# Nanobody mutations against a stress-response A/B barrel protein

The target is a stress-response A/B barrel domain-containing protein from Bacteroidota, and the sequence shown may be just one domain of it. The binder is a 115-residue nanobody, numbered sequentially rather than by an antibody scheme.

Target sequence: MDTQTRREFISETGKATVMGGIGAFSSATWENQLAHKFIHHVYFWLKQPDSAADKQKLIAGLKKLASAKTIRMSHIGVPAATNRDVIDRSYAVSWLLVFDNAADQESYQNDPIHHQFIDDCSPLWQKVVVYDSVEPA

Starting nanobody: EVQLVESGGGLVQTGDSLRLSCAASGSTFGINAMAWFRQAPGKQRELVARVFRDGSTDYADFAKVRFTISRDTAKQTVYLQMSSLRPEDTAVYYCAVYKGYNLYWGQGTQVTVSS

Predicted structure:
């Protein structure tokens, strides 16, 4: 990913591809930010798909949930304006999380902020689908 | 589909104890937490207590001293031990389970505390 940009960017960031010595030890290359991570990707379908208020309430709840302590990266999304046959645009909101490992994902599920989110927001949706993924062995 | 069956409710007197029981069956894989909620007439449903997969617990302020939640993982059963019951504890008590992003409810069991 981004190899051409990374090469030109390297002249500015001090040769991250040459030696793993100085800067590279303190901040693994951006290409490795997802290496060995646990990815938790959630899609929500609302009971009232056309309710802007319900959608906004769900998004606000997710913004609070993003404070859970084991989350490394998060993304709150809506369906992009794309329309190929394989694209499922039927969900209302998506929620992508990156954790260091499975134990950190489990800790997220047990975080009090997660249970508060379920209490506050679970009445808003009719369906949730979760995709958990790790690198192949 | 997870199914929840509560039991142990009834009519008791002020000061009595009751133990509520809730057995989860069906699709019980992936249950993150189990909980008791209650709803008094004309009031909103409120959390009483939760027990998490790691055994930790969360109590509403009114329940911290008088109620104890516990879980038998082998039986997929959650209990609420209620002591020193008062008339204001009169409510329908609902078992709930957190499974991923879903919250599932039992049918409720009535607890009535008379003077």

The site on the target combines a helical stretch from Y108 to S122, the strand residues H40, V42, F44, W95, V128 and V130, and the loop residue W125. Every structure and outcome here is computed, with nothing measured in the lab.

The starting nanobody is the first running best, and each mutant is built on the running best and compared with it. Mutations always refer to the nanobody.

## A33→Y + R50→H + Y98→Q

This mutant scores below the starting design in predicted binding. In the starting design, A33 in CDR1 grazes target H115, and R50 in CDR2 forms a salt bridge with target D119. Y98 in CDR3 hydrogen-bonds to the same aspartate and lies against target H115 and I118. The mutant has no reliable pose. Replacing both partners of D119 is a plausible cause, though added bulk at position 33 could also contribute.

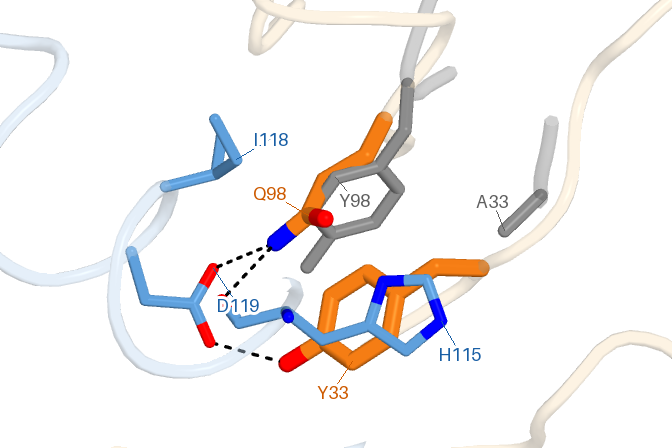
Y98→Q and A33→Y beside target H115, I118 and D119, with old side chains in gray, new ones in orange and target residues in blue. The close-ups each come from a single predicted structure, whose polar contacts are dashed; the text goes by what most predictions agree on, which may be fewer bonds.

## L103→Y

Computed binding goes down sharply. L103 in CDR3 rests against target I118, a pairing of two aliphatic side chains. With tyrosine there, the nanobody cannot be placed with confidence. The larger ring and its polar tip may fit poorly beside the helix.

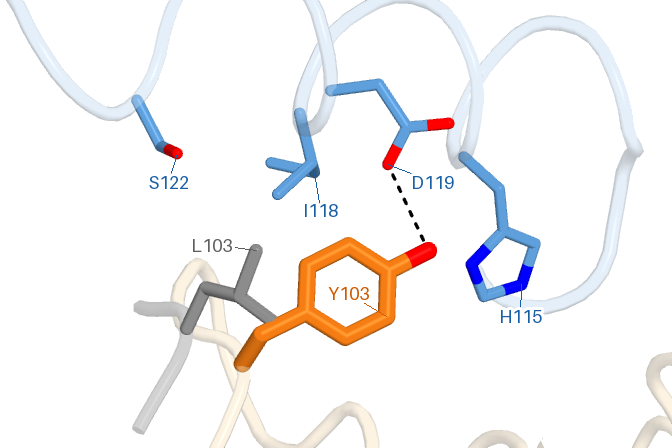
L103→Y with target H115, I118, D119 and S122.

## G100→N

Predicted binding is reduced. G100 in CDR3 only brushes target H114 and I118, and the mutant's pose is uncertain, so contacts explain little. Glycine may allow a backbone turn or a close approach that asparagine hinders.

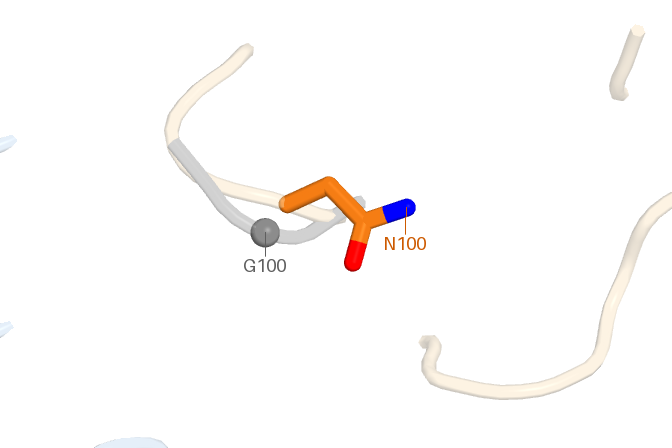
G100→N, with no target residue near enough to be drawn.

## N32→Y + Y98→K + L103→A

The mutant scores far below the running best in predicted binding. The mutations replace N32 in CDR1, which touches and hydrogen-bonds to target Q109, and remove the ring of Y98 and most of L103 from beside target I118. Lysine could in principle pair with target D119, but no dependable pose emerges. The loss cannot be assigned to any one mutation.

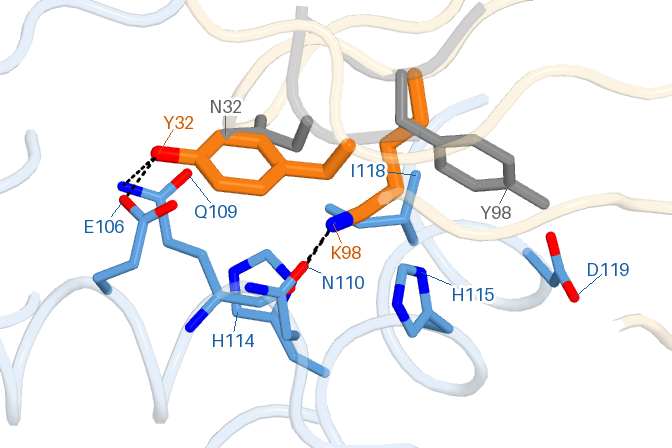
Y98→K and N32→Y near target Q109, H114, H115, I118 and D119.

## R50→F

Here computed binding goes down a long way. Arginine's positive charge complements target D119, whereas phenylalanine offers neither charge nor a hydrogen-bond donor, and the mutant's placement is unreliable. This single mutation suggests that the salt bridge is an important anchor, which also fits the earlier mutant containing R50→H.

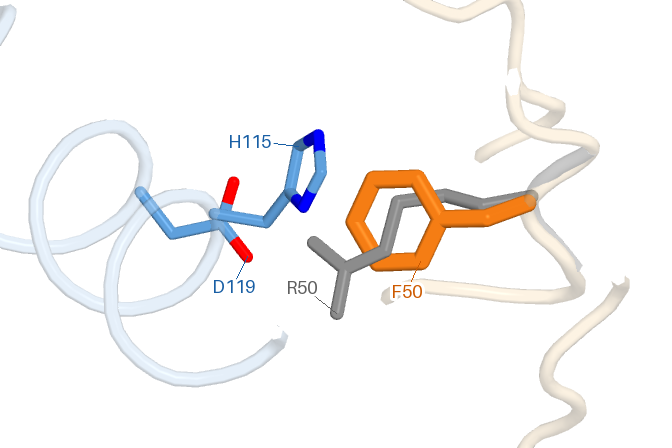
R50→F, laid onto the earlier design's pose, with target H115 and D119.

## Y98→F

Predicted binding is greatly reduced. Phenylalanine retains the ring that lies against target H115 and I118 but lacks the hydroxyl that bonds to D119. The prediction no longer settles on a pose. Since the hydroxyl is the only difference, that hydrogen bond is probably central to what Y98 does.

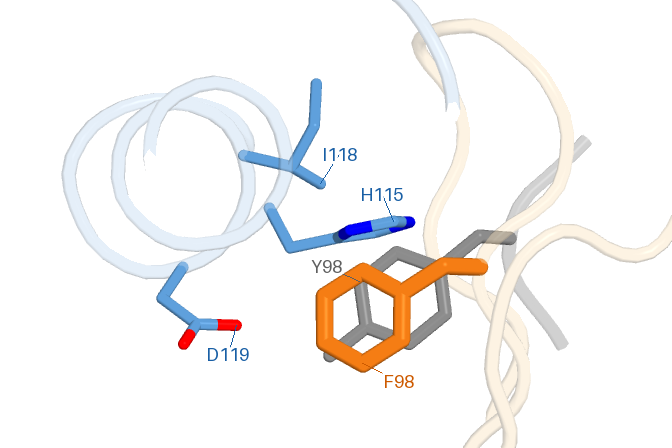
Y98→F with target H115, I118 and D119.

## N32→Y + F52→Y + R53→S

Computed binding goes up, and this mutant becomes the running best. In CDR2, Y52 keeps the contact that phenylalanine made with target H115 and also reaches P112. Where R53 only skimmed target E106 and N110, the short S53 hydrogen-bonds to N110. Y32 gives up the asparagine's bond to target Q109 and finds no stable partner, while framework residue F37 comes against target D119. The gain belongs to the combination, since none of the three is tested alone.

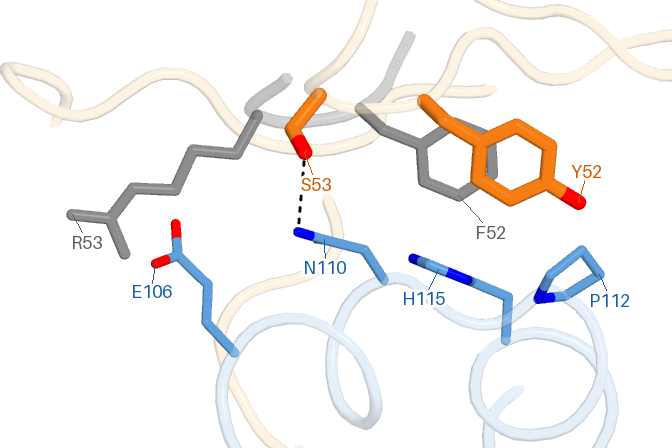
F52→Y and R53→S with target E106, N110, P112 and H115.

## Y52→T + Y98→I + Y101→L

This mutant scores well below the running best, a large loss of predicted binding. Y101 in CDR3 normally reaches into a hydrophobic pocket formed by target V42, F44, W95, F117, I118, V128 and V130, and hydrogen-bonds to H40 and Y108. Smaller side chains replace it, the Y52 ring on target P112 and H115, and the Y98 that bonds to D119. No credible pose remains, probably because so much aromatic surface and hydrogen bonding disappear together.

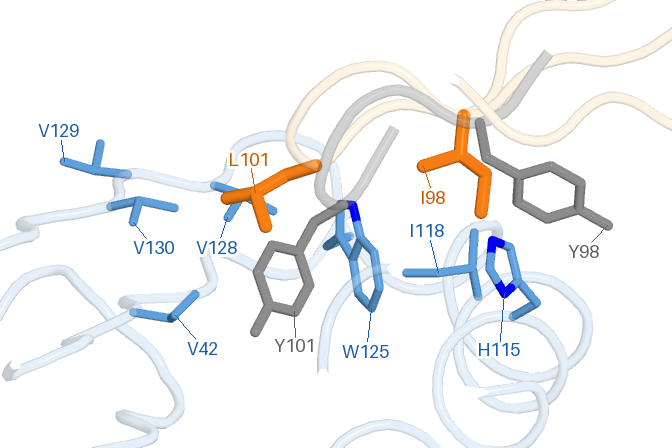
Y101→L and Y98→I, laid onto the earlier design's pose, near target V42, H115, I118, W125, V128 and V130.

## A33→S

Predicted binding is improved, and S33 is carried forward. By this stage A33 sits against target H115. Serine preserves that contact and adds a hydrogen bond to the histidine. The likely benefit is a polar partner for the imidazole ring at very little cost in space.

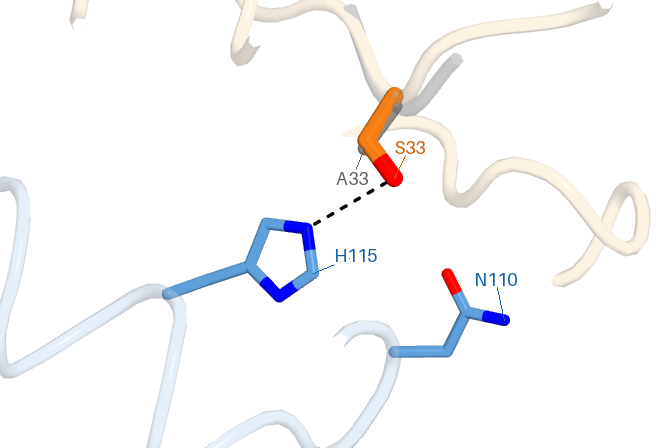
A33→S with target N110 and H115.

## Y52→F + S53→R + D58→N

Predicted binding is essentially unchanged, so the running best stays. F52 covers target P112 and H115 as tyrosine does. R53 trades serine's hydrogen bond to target N110 for a salt bridge with E106, while still touching N110. Neither residue at CDR2 position 58 holds a lasting contact. The ring at 52 seems to matter more than its hydroxyl, and 53 appears to have two workable options, although opposing effects could be cancelling.

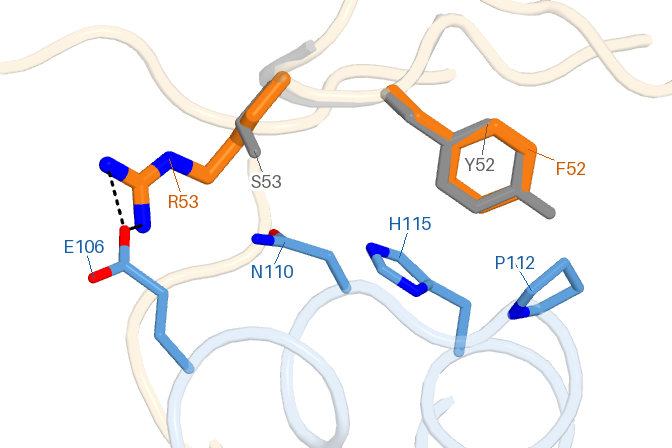
Y52→F and S53→R with target E106, N110, P112 and H115.

## F29→S

Computed binding goes up by a large margin, making this the new running best. Neither phenylalanine nor serine at this CDR1 position has a steady contact with the target. The differences appear elsewhere: the nanobody's Y32 now lies against target Q109 and H114 and hydrogen-bonds to H114, while its Y101 loses contact with I118. The effect is presumably indirect, with the smaller residue letting CDR1 adopt a shape that brings Y32 onto the helix.

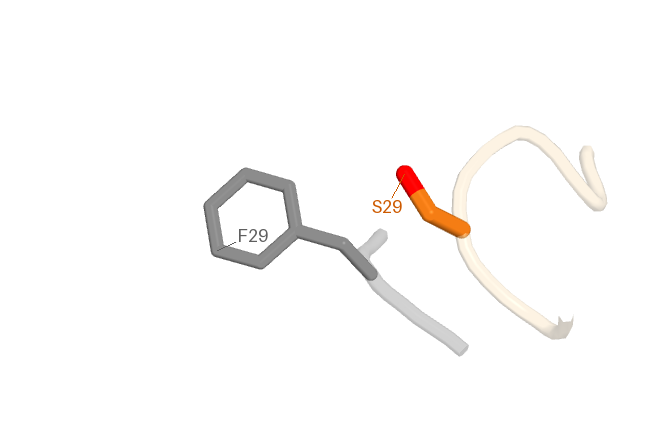
F29→S, with no target residue close enough to be drawn.

## Y32→H

The mutant scores below the running best in predicted binding. Y32 spans target Q109, H114 and H115 and hydrogen-bonds to H114, but histidine keeps only the H115 contact. The nanobody's Y101 regains target I118 without making up the difference. The shorter side chain probably lacks the reach to cover this part of the helix.

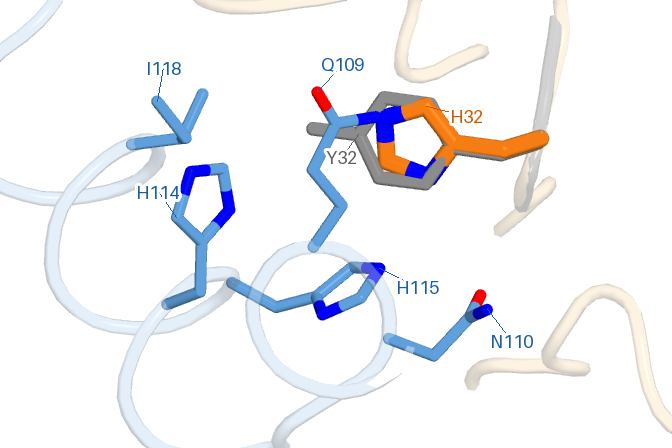
Y32→H with target Q109, N110, H114, H115 and I118.

## Y98→W

Predicted binding is strongly reduced. Tryptophan still lies against target H115 and I118 but loses both the contact and the hydrogen bond with D119. The nanobody's F37 also leaves D119, while its Y101 picks up I118. As with Y98→F, an aromatic ring seems insufficient without a hydroxyl placed to meet the aspartate.

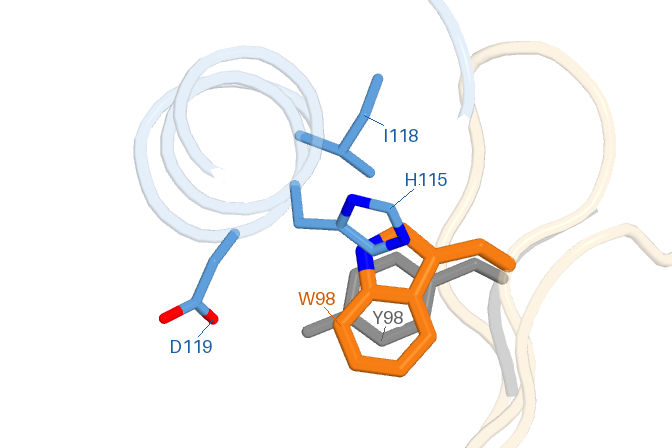
Y98→W with target H115, I118 and D119.

## Y101→V

Computed binding goes down steeply. Y101 contacts target H40, V42, F44, F117, V128 and V130 and hydrogen-bonds to H40 and Y108, whereas valine touches only W125 and V128. The nanobody's Y32 also loses its hold on target Q109 and H114. Valine is hydrophobic but apparently too short to fill the pocket, and it cannot bond to the polar groups there.

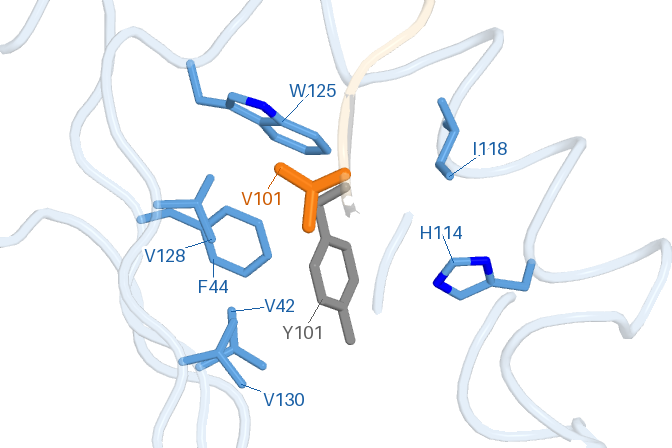
Y101→V with target V42, F44, H114, I118, W125, V128 and V130.

## Y32→E + Y52→V + Y98→W

In predicted binding, this mutant scores far below the running best. It replaces the tyrosines that surround target H115, putting at risk the contacts with Q109, P112 and H114 and the bond to D119. Its pose is too uncertain to interpret. Y98→W is costly enough alone that little can be learned about the other two mutations.

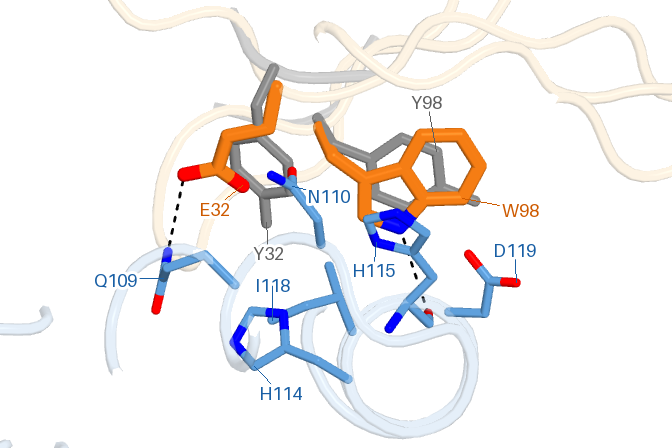
Y32→E and Y98→W near target Q109, H114, H115, I118 and D119.

## Y32→R + Y101→Q + L103→G

Predicted binding is reduced substantially. R32 leaves target H114 and H115, forming a salt bridge with E106 and a hydrogen bond to N110. G103 makes a backbone hydrogen bond to target S122, which leucine only grazed. Q101, however, loses tyrosine's pocket contacts and merely brushes the target. The nanobody's Y98 switches from D119 to Q109 and H114, and its S53 lets go of N110. The new polar bonds apparently cannot compensate for a vacated pocket and a rearranged interface.

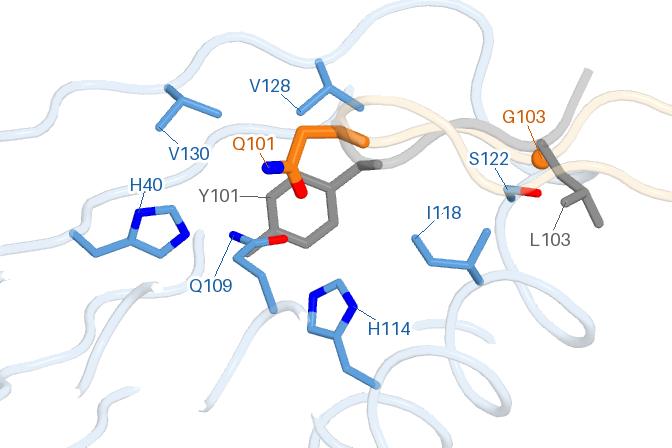
Y101→Q and L103→G near target H40, Q109, H114, I118, S122, V128 and V130.

## Y101→F

Computed binding goes down heavily. Phenylalanine still contacts target V42, F44, V128 and V130, adds I118 and W125, and forms a backbone hydrogen bond with W125. It loses the hydrogen bonds to H40 and Y108 and the contact with F117, and the nanobody's Y32 comes away from target H114. Hydrophobic contact alone therefore seems inadequate, and the tyrosine hydroxyl probably fixes the ring's position in the pocket.

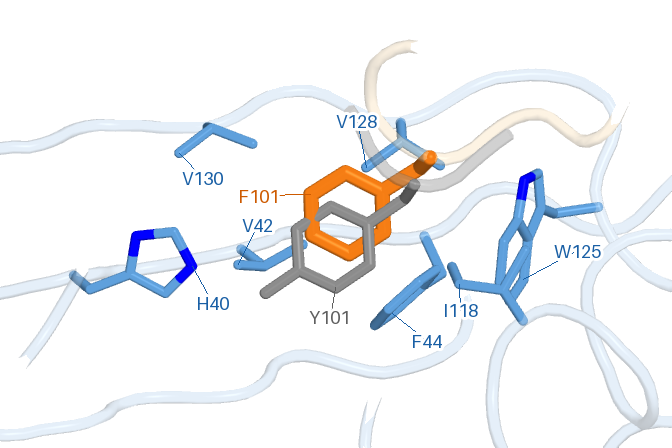
Y101→F with target H40, V42, F44, I118, W125, V128 and V130.

## D58→E + N102→S + L103→Y

The mutant scores far below the running best in predicted binding and has no trustworthy pose. Before mutation, D58 just grazes target P112, N102 in CDR3 hydrogen-bonds to W125, and L103 lightly touches I118, D119 and S122. Serine may be too short to keep the W125 bond. L103→Y also fares badly alone in the starting design, making it a likely contributor, but the effects are not separated here.

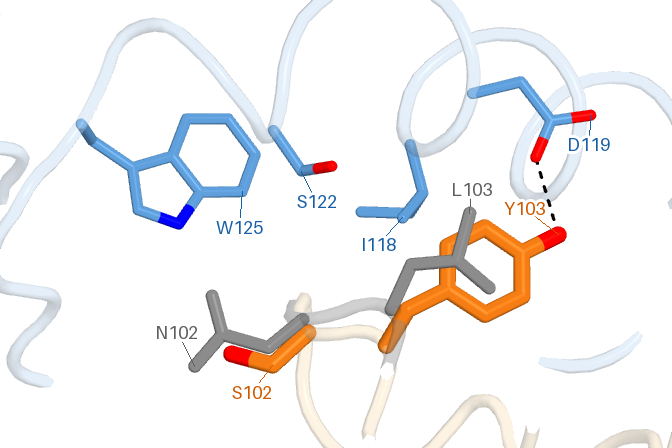
L103→Y and N102→S with target I118, D119, S122 and W125.

## The best design and what the predictions favor

The best design carries F29→S + N32→Y + A33→S + F52→Y + R53→S. Its predicted binding is greatly improved over the start, and its modelled interface is confident.

Final nanobody: EVQLVESGGGLVQTGDSLRLSCAASGSTSGIYSMAWFRQAPGKQRELVARVYSDGSTDYADFAKVRFTISRDTAKQTVYLQMSSLRPEDTAVYYCAVYKGYNLYWGQGTQVTVSS

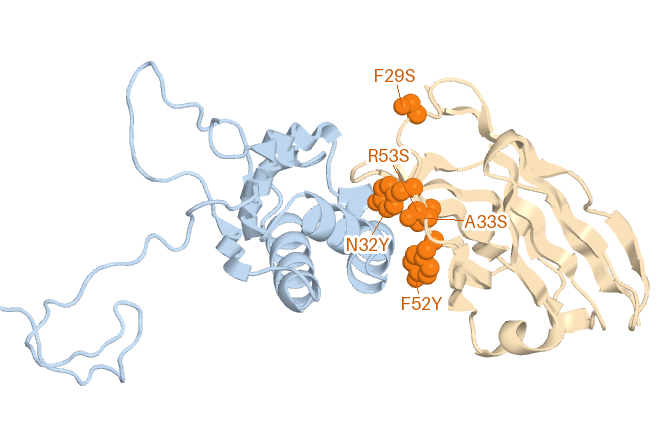
The whole final complex, with the target in pale blue, the nanobody in pale orange and the side chains that differ from the start as orange spheres.

The predictions favor two anchors. One is a tyrosine at nanobody position 101, with its ring among target V42, F44, F117, V128 and V130 and hydrogen bonds to H40 and Y108. The other centers on target D119, which pairs with the positive charge of the nanobody's R50 and the hydroxyl of its Y98, with framework F37 alongside.

Along the target helix, the predictions favor a tyrosine at nanobody position 32 reaching H114, a small hydrogen-bonding serine at 33 beside H115, and an aromatic ring at 52 over P112 and H115. Position 53 appears to accept either serine or arginine near target N110. Serine at 29 is preferred to phenylalanine, probably because it helps position Y32. The nanobody's N102 adds a hydrogen bond to target W125, though it is never tested alone.

The predictions argue against removing the charge at nanobody position 50, shortening Y32 to histidine, putting asparagine in place of G100, or enlarging L103 to tyrosine. Replacing Y98 or Y101 is also to be avoided: even phenylalanine causes a large loss of computed binding at either position, which suggests that this target wants both the ring and the hydroxyl.